# A nanobody on the β-sheet of dynein light chain roadblock

A lone methionine stood out in the binding site on dynein light chain roadblock, part of a hydrophobic stretch of β-sheet bordered by charged side chains. The binder was a 115-residue nanobody, numbered here sequentially along the chain, as is the target. All structures were computed, and every effect on binding was a judgement drawn from those predictions, with nothing measured.

Target sequence: MAEVEERIARIKNHKGVKGLLIVDENGKFLRSTMSSSGNDTAPKQYAQKVTELAKKARSVVRDIDPLNDLTFFRVRSKRQEIMVAPDKNLFLIVIQQPQEDNE

Starting nanobody: QVQLVESGGALVQPGGSLRLSCAASGFTYKIILVRWYRQAPGKEREWVAGMIVIGGNTSYEDSVKGRFTISRDDARNTVYLQMNSLKPEDTAVYYCNVLSIREYWGQGTQVTVSS

Folding the sequences together gives this model.
């Protein structure tokens, strides 16, 4: 178990990815990986705040057109980009460095 | 049952091209990341290319940048690695990796670049 978890952690990091969270609609974790360079916010705060935002975004999309649904959104800030996709009862959250030529 | 099946590995001459495929099946949840890794004899497995599927973002290891392209066919649920301008140092077993609610690996496909 520990060796498998460690190996997954080493391999999961996509170049530029600061964190990956899979949460339910209440913000509870199913899965969380956060880069050690990401000293900003505890994973719990990301899960809670991003889930709140995702629910509102989904509500807005559905309220404007009840036959539509949220598939994806991203929030770009000075230090990171947060990408969110709903999937069934889950939110898939990826936190990365802003997209540019950041090799 | 989740399955990842790589194919397309072959022997090619330097400067040649090859397209690897990774057919994914049995996923209940969306795929978050798709990645290609490679492992040369006597070396550690190294990351080659990746795509954040939900956002479409791609990135590449420096030595393959501009030569390799990762892509995905949503209809066929298949991930590709187009490899151009192949060099002998690209010789390795190439592995498909998919992250959903869990991480999954393919069995690998052998690519050999030799004259």
């Amino acid at each position: 178990m520990a060796e498998v978890e460690e190996r997954i952690a080493r391999i999961k990091n996509h170049k530029g990815v600061k964190g990956l969270l899979i949460v339910d609609e209440n913000g509870k974790f199913l899965r969380s990986t956060m880069s050690s360079s990401g000293n900003d916010t505890a994973p719990k705060q990301y899960a809670q705040k991003v889930t709140e935002l995702a629910k509102k975004a989904r509500s807005v999309v559905r309220d404007i057109d009840p036959l539509n649904d949220l598939t994806f959104f991203r929030v770009r800030s000075k230090r990171q980009e947060i990408m969110v996709a709903p999937d069934k009862n889950l939110f898939l959250i990826v936190i990365q460095q802003p997209q540019e030529d950041n090799e | 049952q989740v399955q990842l099946v790589e194919s397309g590995g072959a022997l090619v001459q330097p400067g040649g091209s090859l397209r690897l495929s990774c057919a994914a099946s049995g996923f209940t949840y969306k795929i978050i990341l798709v990645r290609w890794y490679r492992q040369a004899p006597g070396k550690e497995r190294e990351w080659v290319a990746g795509m954040i599927v939900i956002g479409g973002n791609t990135s590449y290891e420096d030595s393959v940048k501009g030569r390799f392209t990762i892509s995905r066919d949503d209809a066929r649920n298949t991930v590709y690695l187009q490899m151009n301008s192949l060099k002998p140092e690209d010789t390795a077993v190439y592995y498909c990796n998919v992250l959903s609610i869990r991480e999954y690996w393919g069995q690998g496909t052998q690519v050999t670049v030799s004259s």

In the starting model, the nanobody's CDR1 lay against target Leu20, Ile22 and Leu92 and the stretch from Pro86 to Leu90. CDR2 covered that methionine, Met83, along with Phe72 and Val94. CDR3 reached Leu20 and Ile22, and the framework met Ile11 and Lys15. Each candidate was built on the best design so far, the incumbent, and compared with it. Every change was in the nanobody.

## CDR2 and CDR1 along the polar rim

With p.Asn57Met in CDR2, predicted affinity decreased. Asn57 had only grazed a largely polar patch around target Arg74, Glu81 and Gln96, and the methionine settled on target Gly16 instead. Nanobody Ile52 lost target Met83 and Ile101 lost target Ile22, suggesting that the change unsettled packing well beyond its own position.

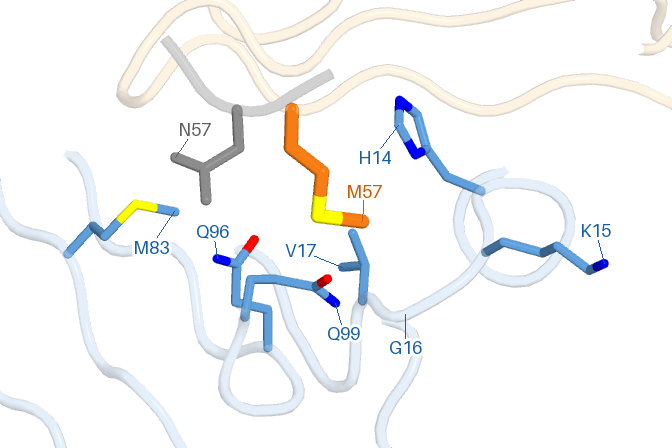
The p.Asn57Met change near target Gly16, Met83 and Gln96, with the old side chain gray, the new one orange and target residues blue. In every panel, a dashed line is a polar contact in that particular model; the text follows the consensus of the predictions, so the two can differ.

A candidate combining p.Tyr29Phe in CDR1 with p.Gly55Gln and p.Thr58Ile in CDR2 showed a large decrease in predicted affinity. Tyr29 had rested on target Asp87, Lys88 and Leu90, Gly55 had made a backbone hydrogen bond to target Arg74, and Thr58 had brushed target Gln99. The new complex could not be placed reliably, and no single change could be blamed.

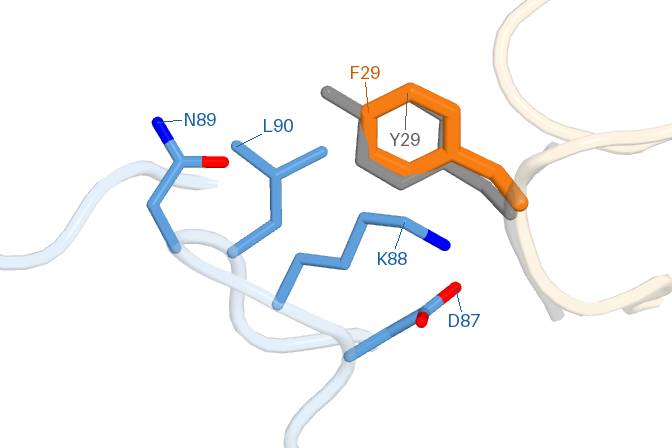
The p.Tyr29Phe change beside target Asp87, Lys88 and Leu90.

Predicted affinity increased with p.Tyr29His, and this candidate became the incumbent. Histidine gave up the tyrosine's packing on target Lys88 and Leu90, but stayed against Asp87 and hydrogen-bonded to it. An imidazole is a natural partner for a carboxylate, and that pairing was probably worth more than the broader contact.

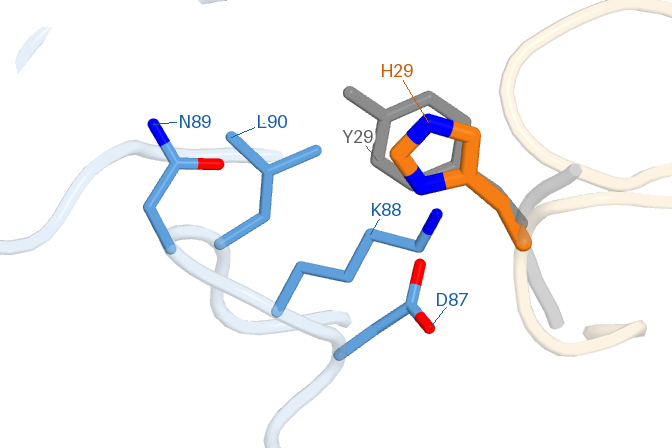
The p.Tyr29His change beside target Asp87, Lys88 and Leu90.

Next door, p.Thr28Glu left predicted affinity essentially unchanged and was not kept. Both residues hydrogen-bonded to target Lys88 through their backbone, which asks little of the side chain. The glutamate formed no salt bridge with the lysine.

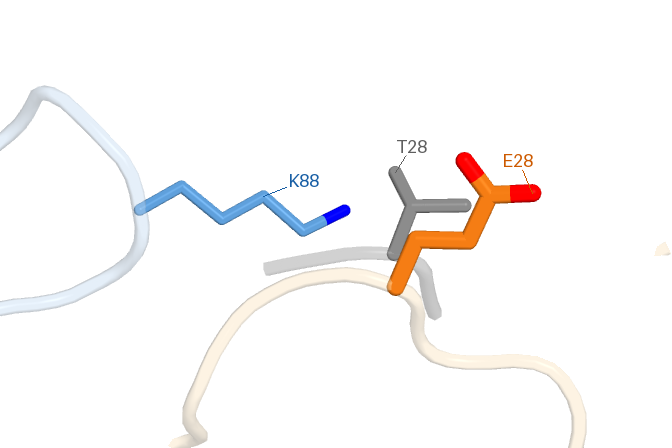
The p.Thr28Glu change next to target Lys88.

Together, p.Thr28Ile, p.Ile54Val and p.Ser59Asp decreased predicted affinity. Ile28 packed on target Lys88 in place of the backbone bond, and the shorter Val54 kept target Phe72 and Met83 but lost Ala85. Asp59 traded the serine's hydrogen bond to target His14 for packing there and a bond to the Lys15 backbone. Nanobody Trp47, Ile52 and Gly55 also lost contacts, so the cost could not be assigned to one change.

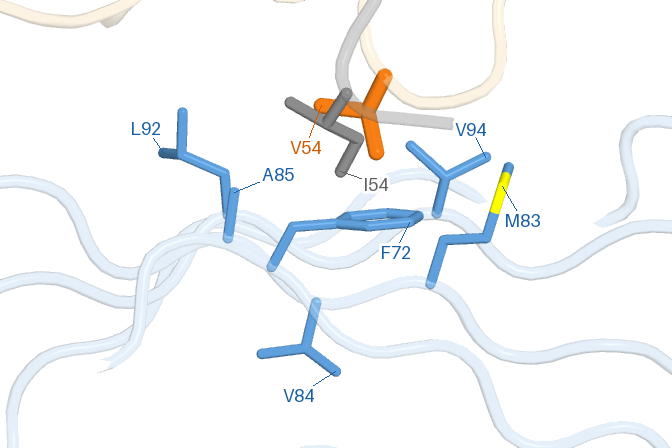
The p.Ile54Val change among target Phe72, Met83 and Ala85.

## The three loops around the hydrophobic face

In CDR3, p.Ser100Ile brought a steep decrease in predicted affinity. Serine and isoleucine alike made only glancing contact with target Ile22, so the contacts did not explain the loss.

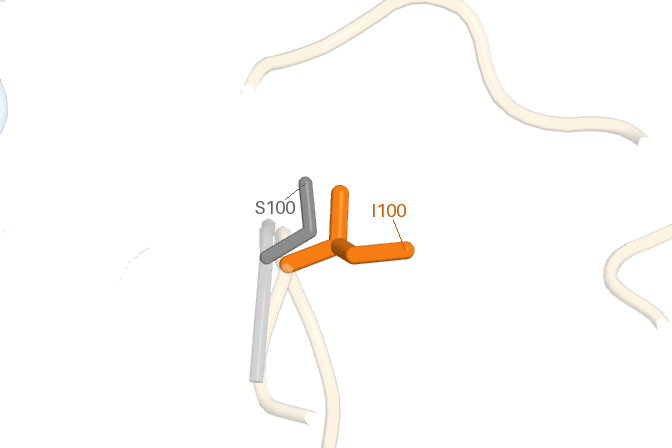
The p.Ser100Ile change, with no target residue near enough to draw.

Introducing p.Lys30Trp, p.Ile52Trp and p.Gly55Tyr at once also decreased predicted affinity sharply, leaving no dependable binding pose. Lys30 had hydrogen-bonded to target Pro86 and Asp87 and packed on Leu92. Ile52 had nestled among target Val17, Met83, Val94 and Gln96, and Gly55 had bonded to Arg74. Three large rings probably overfilled these positions, though their separate effects were unknown.

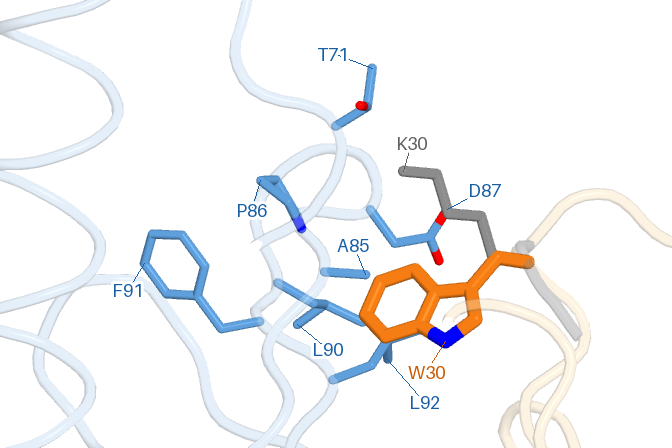
The p.Lys30Trp change, laid onto the earlier design's pose, near target Pro86, Asp87 and Leu92.

Predicted affinity decreased greatly with p.Ser100Trp. Where serine had skimmed target Ile22, the indole merely skimmed Leu20 as well. Gains elsewhere, from nanobody Ile54 to target Val84, Asn57 to Arg74 and Ile101 to Arg31, did not compensate. The serine may have mattered more to the shape of CDR3 than to direct contact.

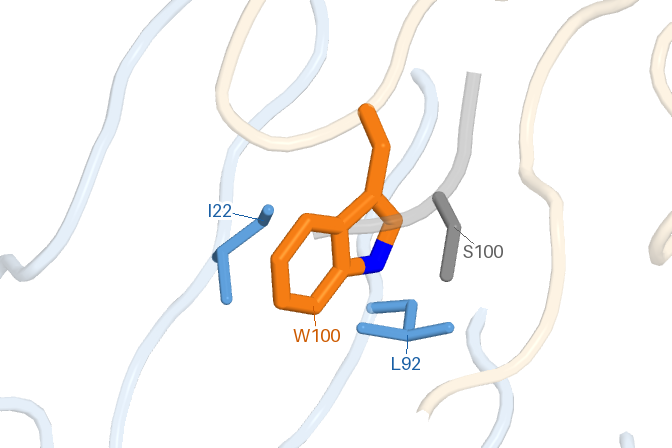
The p.Ser100Trp change near target Ile22 and Leu92.

At the end of CDR1, p.Val34Ala increased predicted affinity and was carried forward alongside His29. Neither residue touched the target consistently, and nanobody Ser59 even lost its hydrogen bond to target His14. The contacts offered no explanation, although a smaller side chain might have let the loop settle differently.

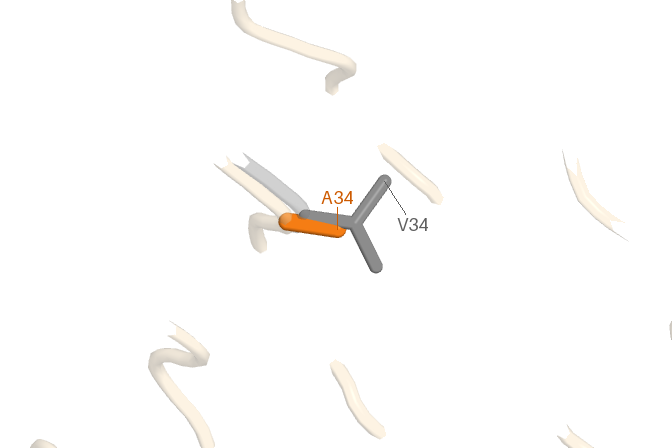
The p.Val34Ala change, with no target residue within drawing distance.

## Contacts around Asp87, Arg74 and Ile22

Restoring the original CDR1 residue with p.His29Tyr decreased predicted affinity. Tyrosine again spread across target Asp87, Lys88 and Leu90 and added a hydrogen bond to Asn89, but the bond to Asp87 disappeared. Nanobody Leu33 also lost target His14, and Ser59 its bond to the Lys15 backbone. Histidine had now been favored in two backgrounds, which supported the importance of its pairing with the aspartate.

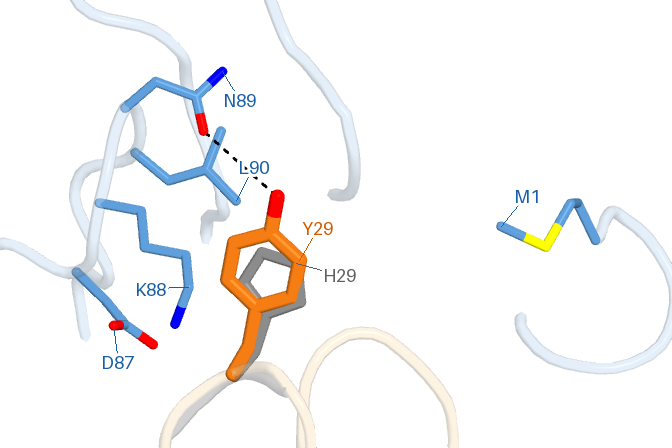
The p.His29Tyr change beside target Asp87, Lys88, Asn89 and Leu90.

Tried on this incumbent, p.Asn57Met again gave a decrease in predicted affinity. By now Asn57 was hydrogen-bonding to target Arg74 and Gln96. Methionine replaced those bonds with packing on Met83, Gln96 and Gln99, while nanobody Lys30 lost target Leu92. A nonpolar side chain seemed a poor match for this polar edge.

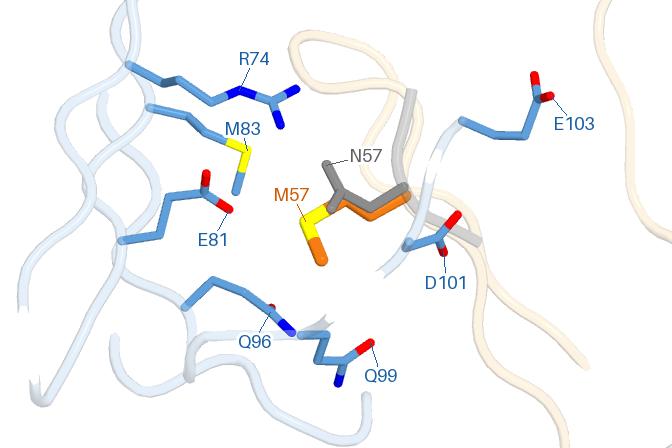
The p.Asn57Met change near target Arg74, Met83, Gln96 and Gln99.

A large decrease in predicted affinity followed p.Ile101His in CDR3. Isoleucine had packed on target Ile22, whereas histidine made only a backbone hydrogen bond to target Arg31. The bond from nanobody Ser59 to the target Lys15 backbone also went. The polar ring was probably a poor substitute for an aliphatic contact.

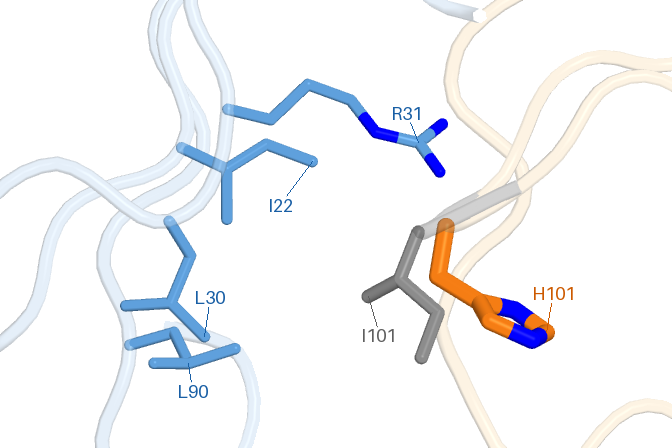
The p.Ile101His change near target Ile22 and Arg31.

The combination of p.Thr28Glu, p.Asn57Asp and p.Leu99Ile increased predicted affinity, and all three changes passed into the incumbent. Asp57 turned the hydrogen bond with target Arg74 into a salt bridge and kept the bond to Gln96, despite the like charge of nearby Glu81. Glu28 retained the backbone bond to target Lys88, while Ile99 only grazed target Ile11 and Leu20, where leucine had packed on Leu20. The salt bridge was a plausible source of the gain, especially as Glu28 had been neutral earlier, but Asp57 was never tested alone.

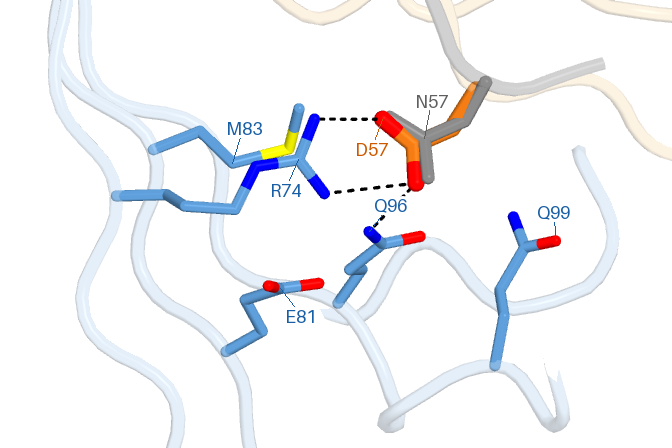
The p.Asn57Asp change among target Arg74, Glu81 and Gln96.

## CDR3 and the margins of the sheet

With p.Ser100Asp, predicted affinity decreased heavily. Aspartate, like serine, scarcely reached target Ile22, and nanobody Leu33 lost its packing on target Leu20. Branched, aromatic and acidic replacements had all fared badly without gaining a firm contact, which suggested a structural role for the small, neutral serine.

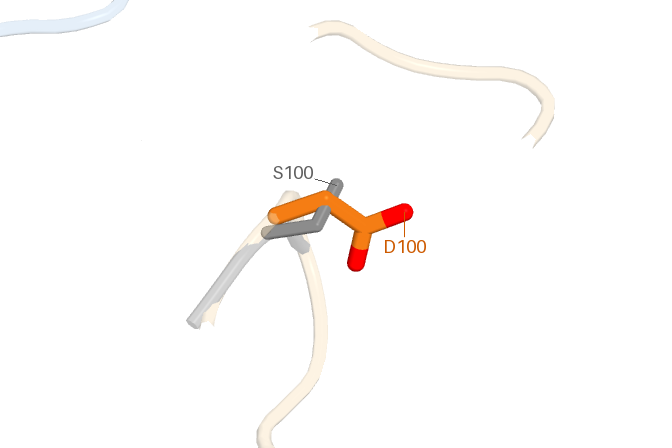
The p.Ser100Asp change, with no target residue close enough to show.

On its own, p.Ile54Val in CDR2 decreased predicted affinity. Isoleucine had spanned target Phe72, Met83 and Ala85, and valine lost Met83. Valine had lost Ala85 in the earlier combination, so it appeared one carbon too short to cover the whole patch.

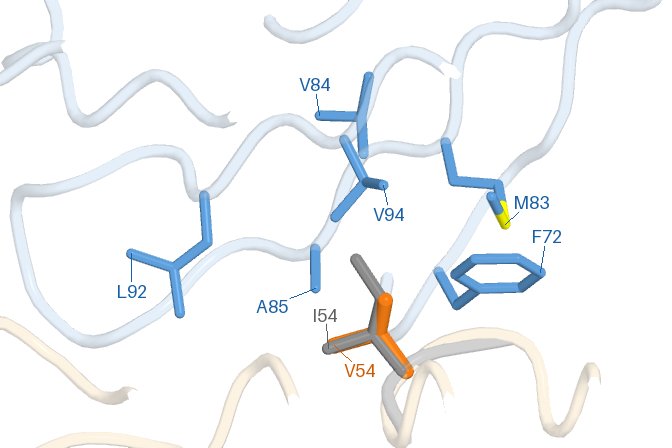
The p.Ile54Val change against target Phe72, Met83 and Ala85.

Predicted affinity also decreased with p.Ile101Phe, though less severely than with histidine. The ring kept the incumbent's packing on target Ile22 and backbone bond to Arg31, and added packing on Leu30, Arg31 and Leu90. Those extra contacts did not account for the result; perhaps the position needed isoleucine's shape as well as its hydrophobicity.

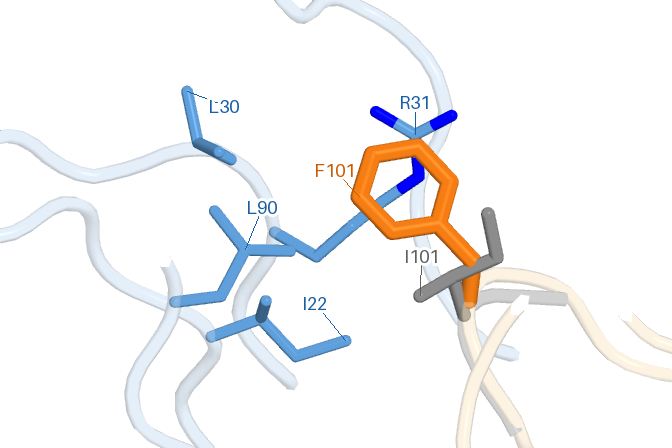
The p.Ile101Phe change among target Ile22, Leu30, Arg31 and Leu90.

In CDR1, p.Lys30Arg made no appreciable difference to predicted affinity, and lysine stayed. Arginine preserved the hydrogen bonds to target Pro86 and Asp87 and reached the Thr71 backbone too. It lost target Leu92, however, and nanobody Ile101 came off target Ile22, so gains and losses may have cancelled.

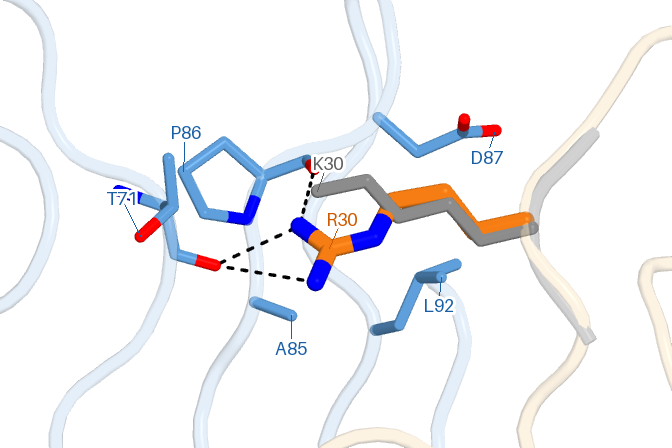
The p.Lys30Arg change near target Thr71, Pro86, Asp87 and Leu92.

Combining p.Ile54Thr, p.Asp57Glu and p.Ile101Val produced a large decrease in predicted affinity. Thr54 lost target Met83, Val101 lost target Ile22, and Glu57 kept the Arg74 salt bridge, still close to Glu81, but lost Gln96. Elsewhere, nanobody His29, Ser59 and Ile99 gained packing while Lys30 and Ile52 lost some. Shortening two hydrophobic side chains probably contributed, but the three changes could not be separated.

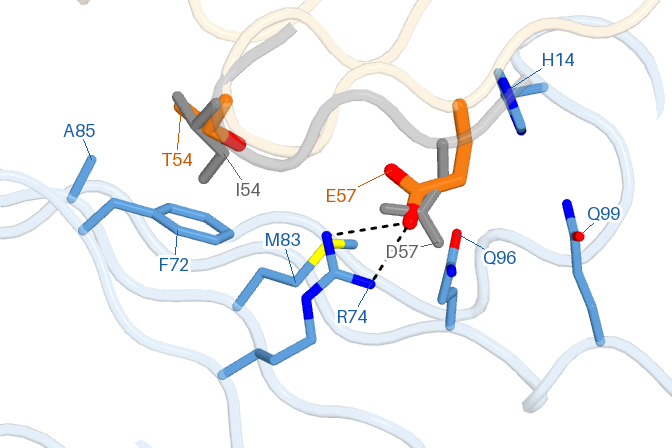
The p.Asp57Glu and p.Ile54Thr changes near target Phe72, Arg74, Met83 and Gln96.

## The interface as a whole

The best design carried p.Thr28Glu, p.Tyr29His, p.Val34Ala, p.Asn57Asp and p.Leu99Ile. Its predicted affinity was far higher than that of the starting nanobody, and its interface was modelled with confidence.

Final nanobody: QVQLVESGGALVQPGGSLRLSCAASGFEHKIILARWYRQAPGKEREWVAGMIVIGGDTSYEDSVKGRFTISRDDARNTVYLQMNSLKPEDTAVYYCNVISIREYWGQGTQVTVSS

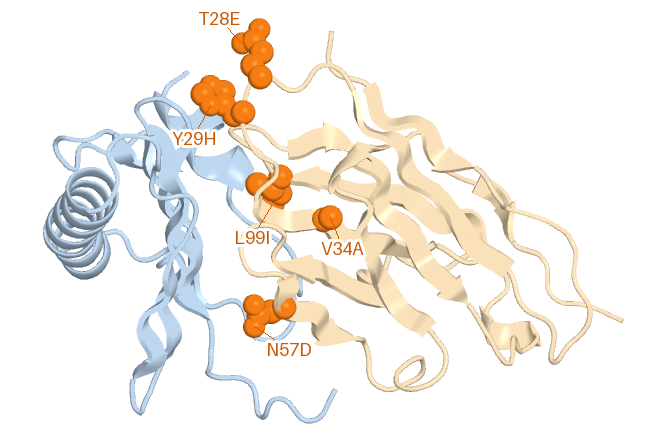
The final complex, with the target pale blue, the nanobody pale orange and side chains that differ from the start shown as orange spheres.

The predictions favored aliphatic side chains on the target's sheet. Nanobody Ile32, Leu33 and Ile101 covered target Leu20, Ile22 and Leu92, while Ile52 and Ile54 surrounded target Met83. Isoleucine was preferred to valine at position 54 and to either ring tried at 101.

At the rim, they favored well-matched polar partners: histidine at 29 for target Asp87, lysine or arginine at 30 for the Pro86 backbone, and, on less direct evidence, aspartate at 57 for Arg74 and Gln96. Nanobody Trp47, Ser59 and Asp62 held the target loop around Lys15, and position 28 accepted threonine or glutamate. Away from firm contact, small residues did best, with alanine at 34 and serine at 100.

The predictions argued against replacing Ser100, putting methionine at 57, or adding several bulky rings together. Both candidates that replaced Gly55 lost a reliable pose, though each carried other changes. Above all, they favored side chains that fitted their partners over those that simply touched more of the target.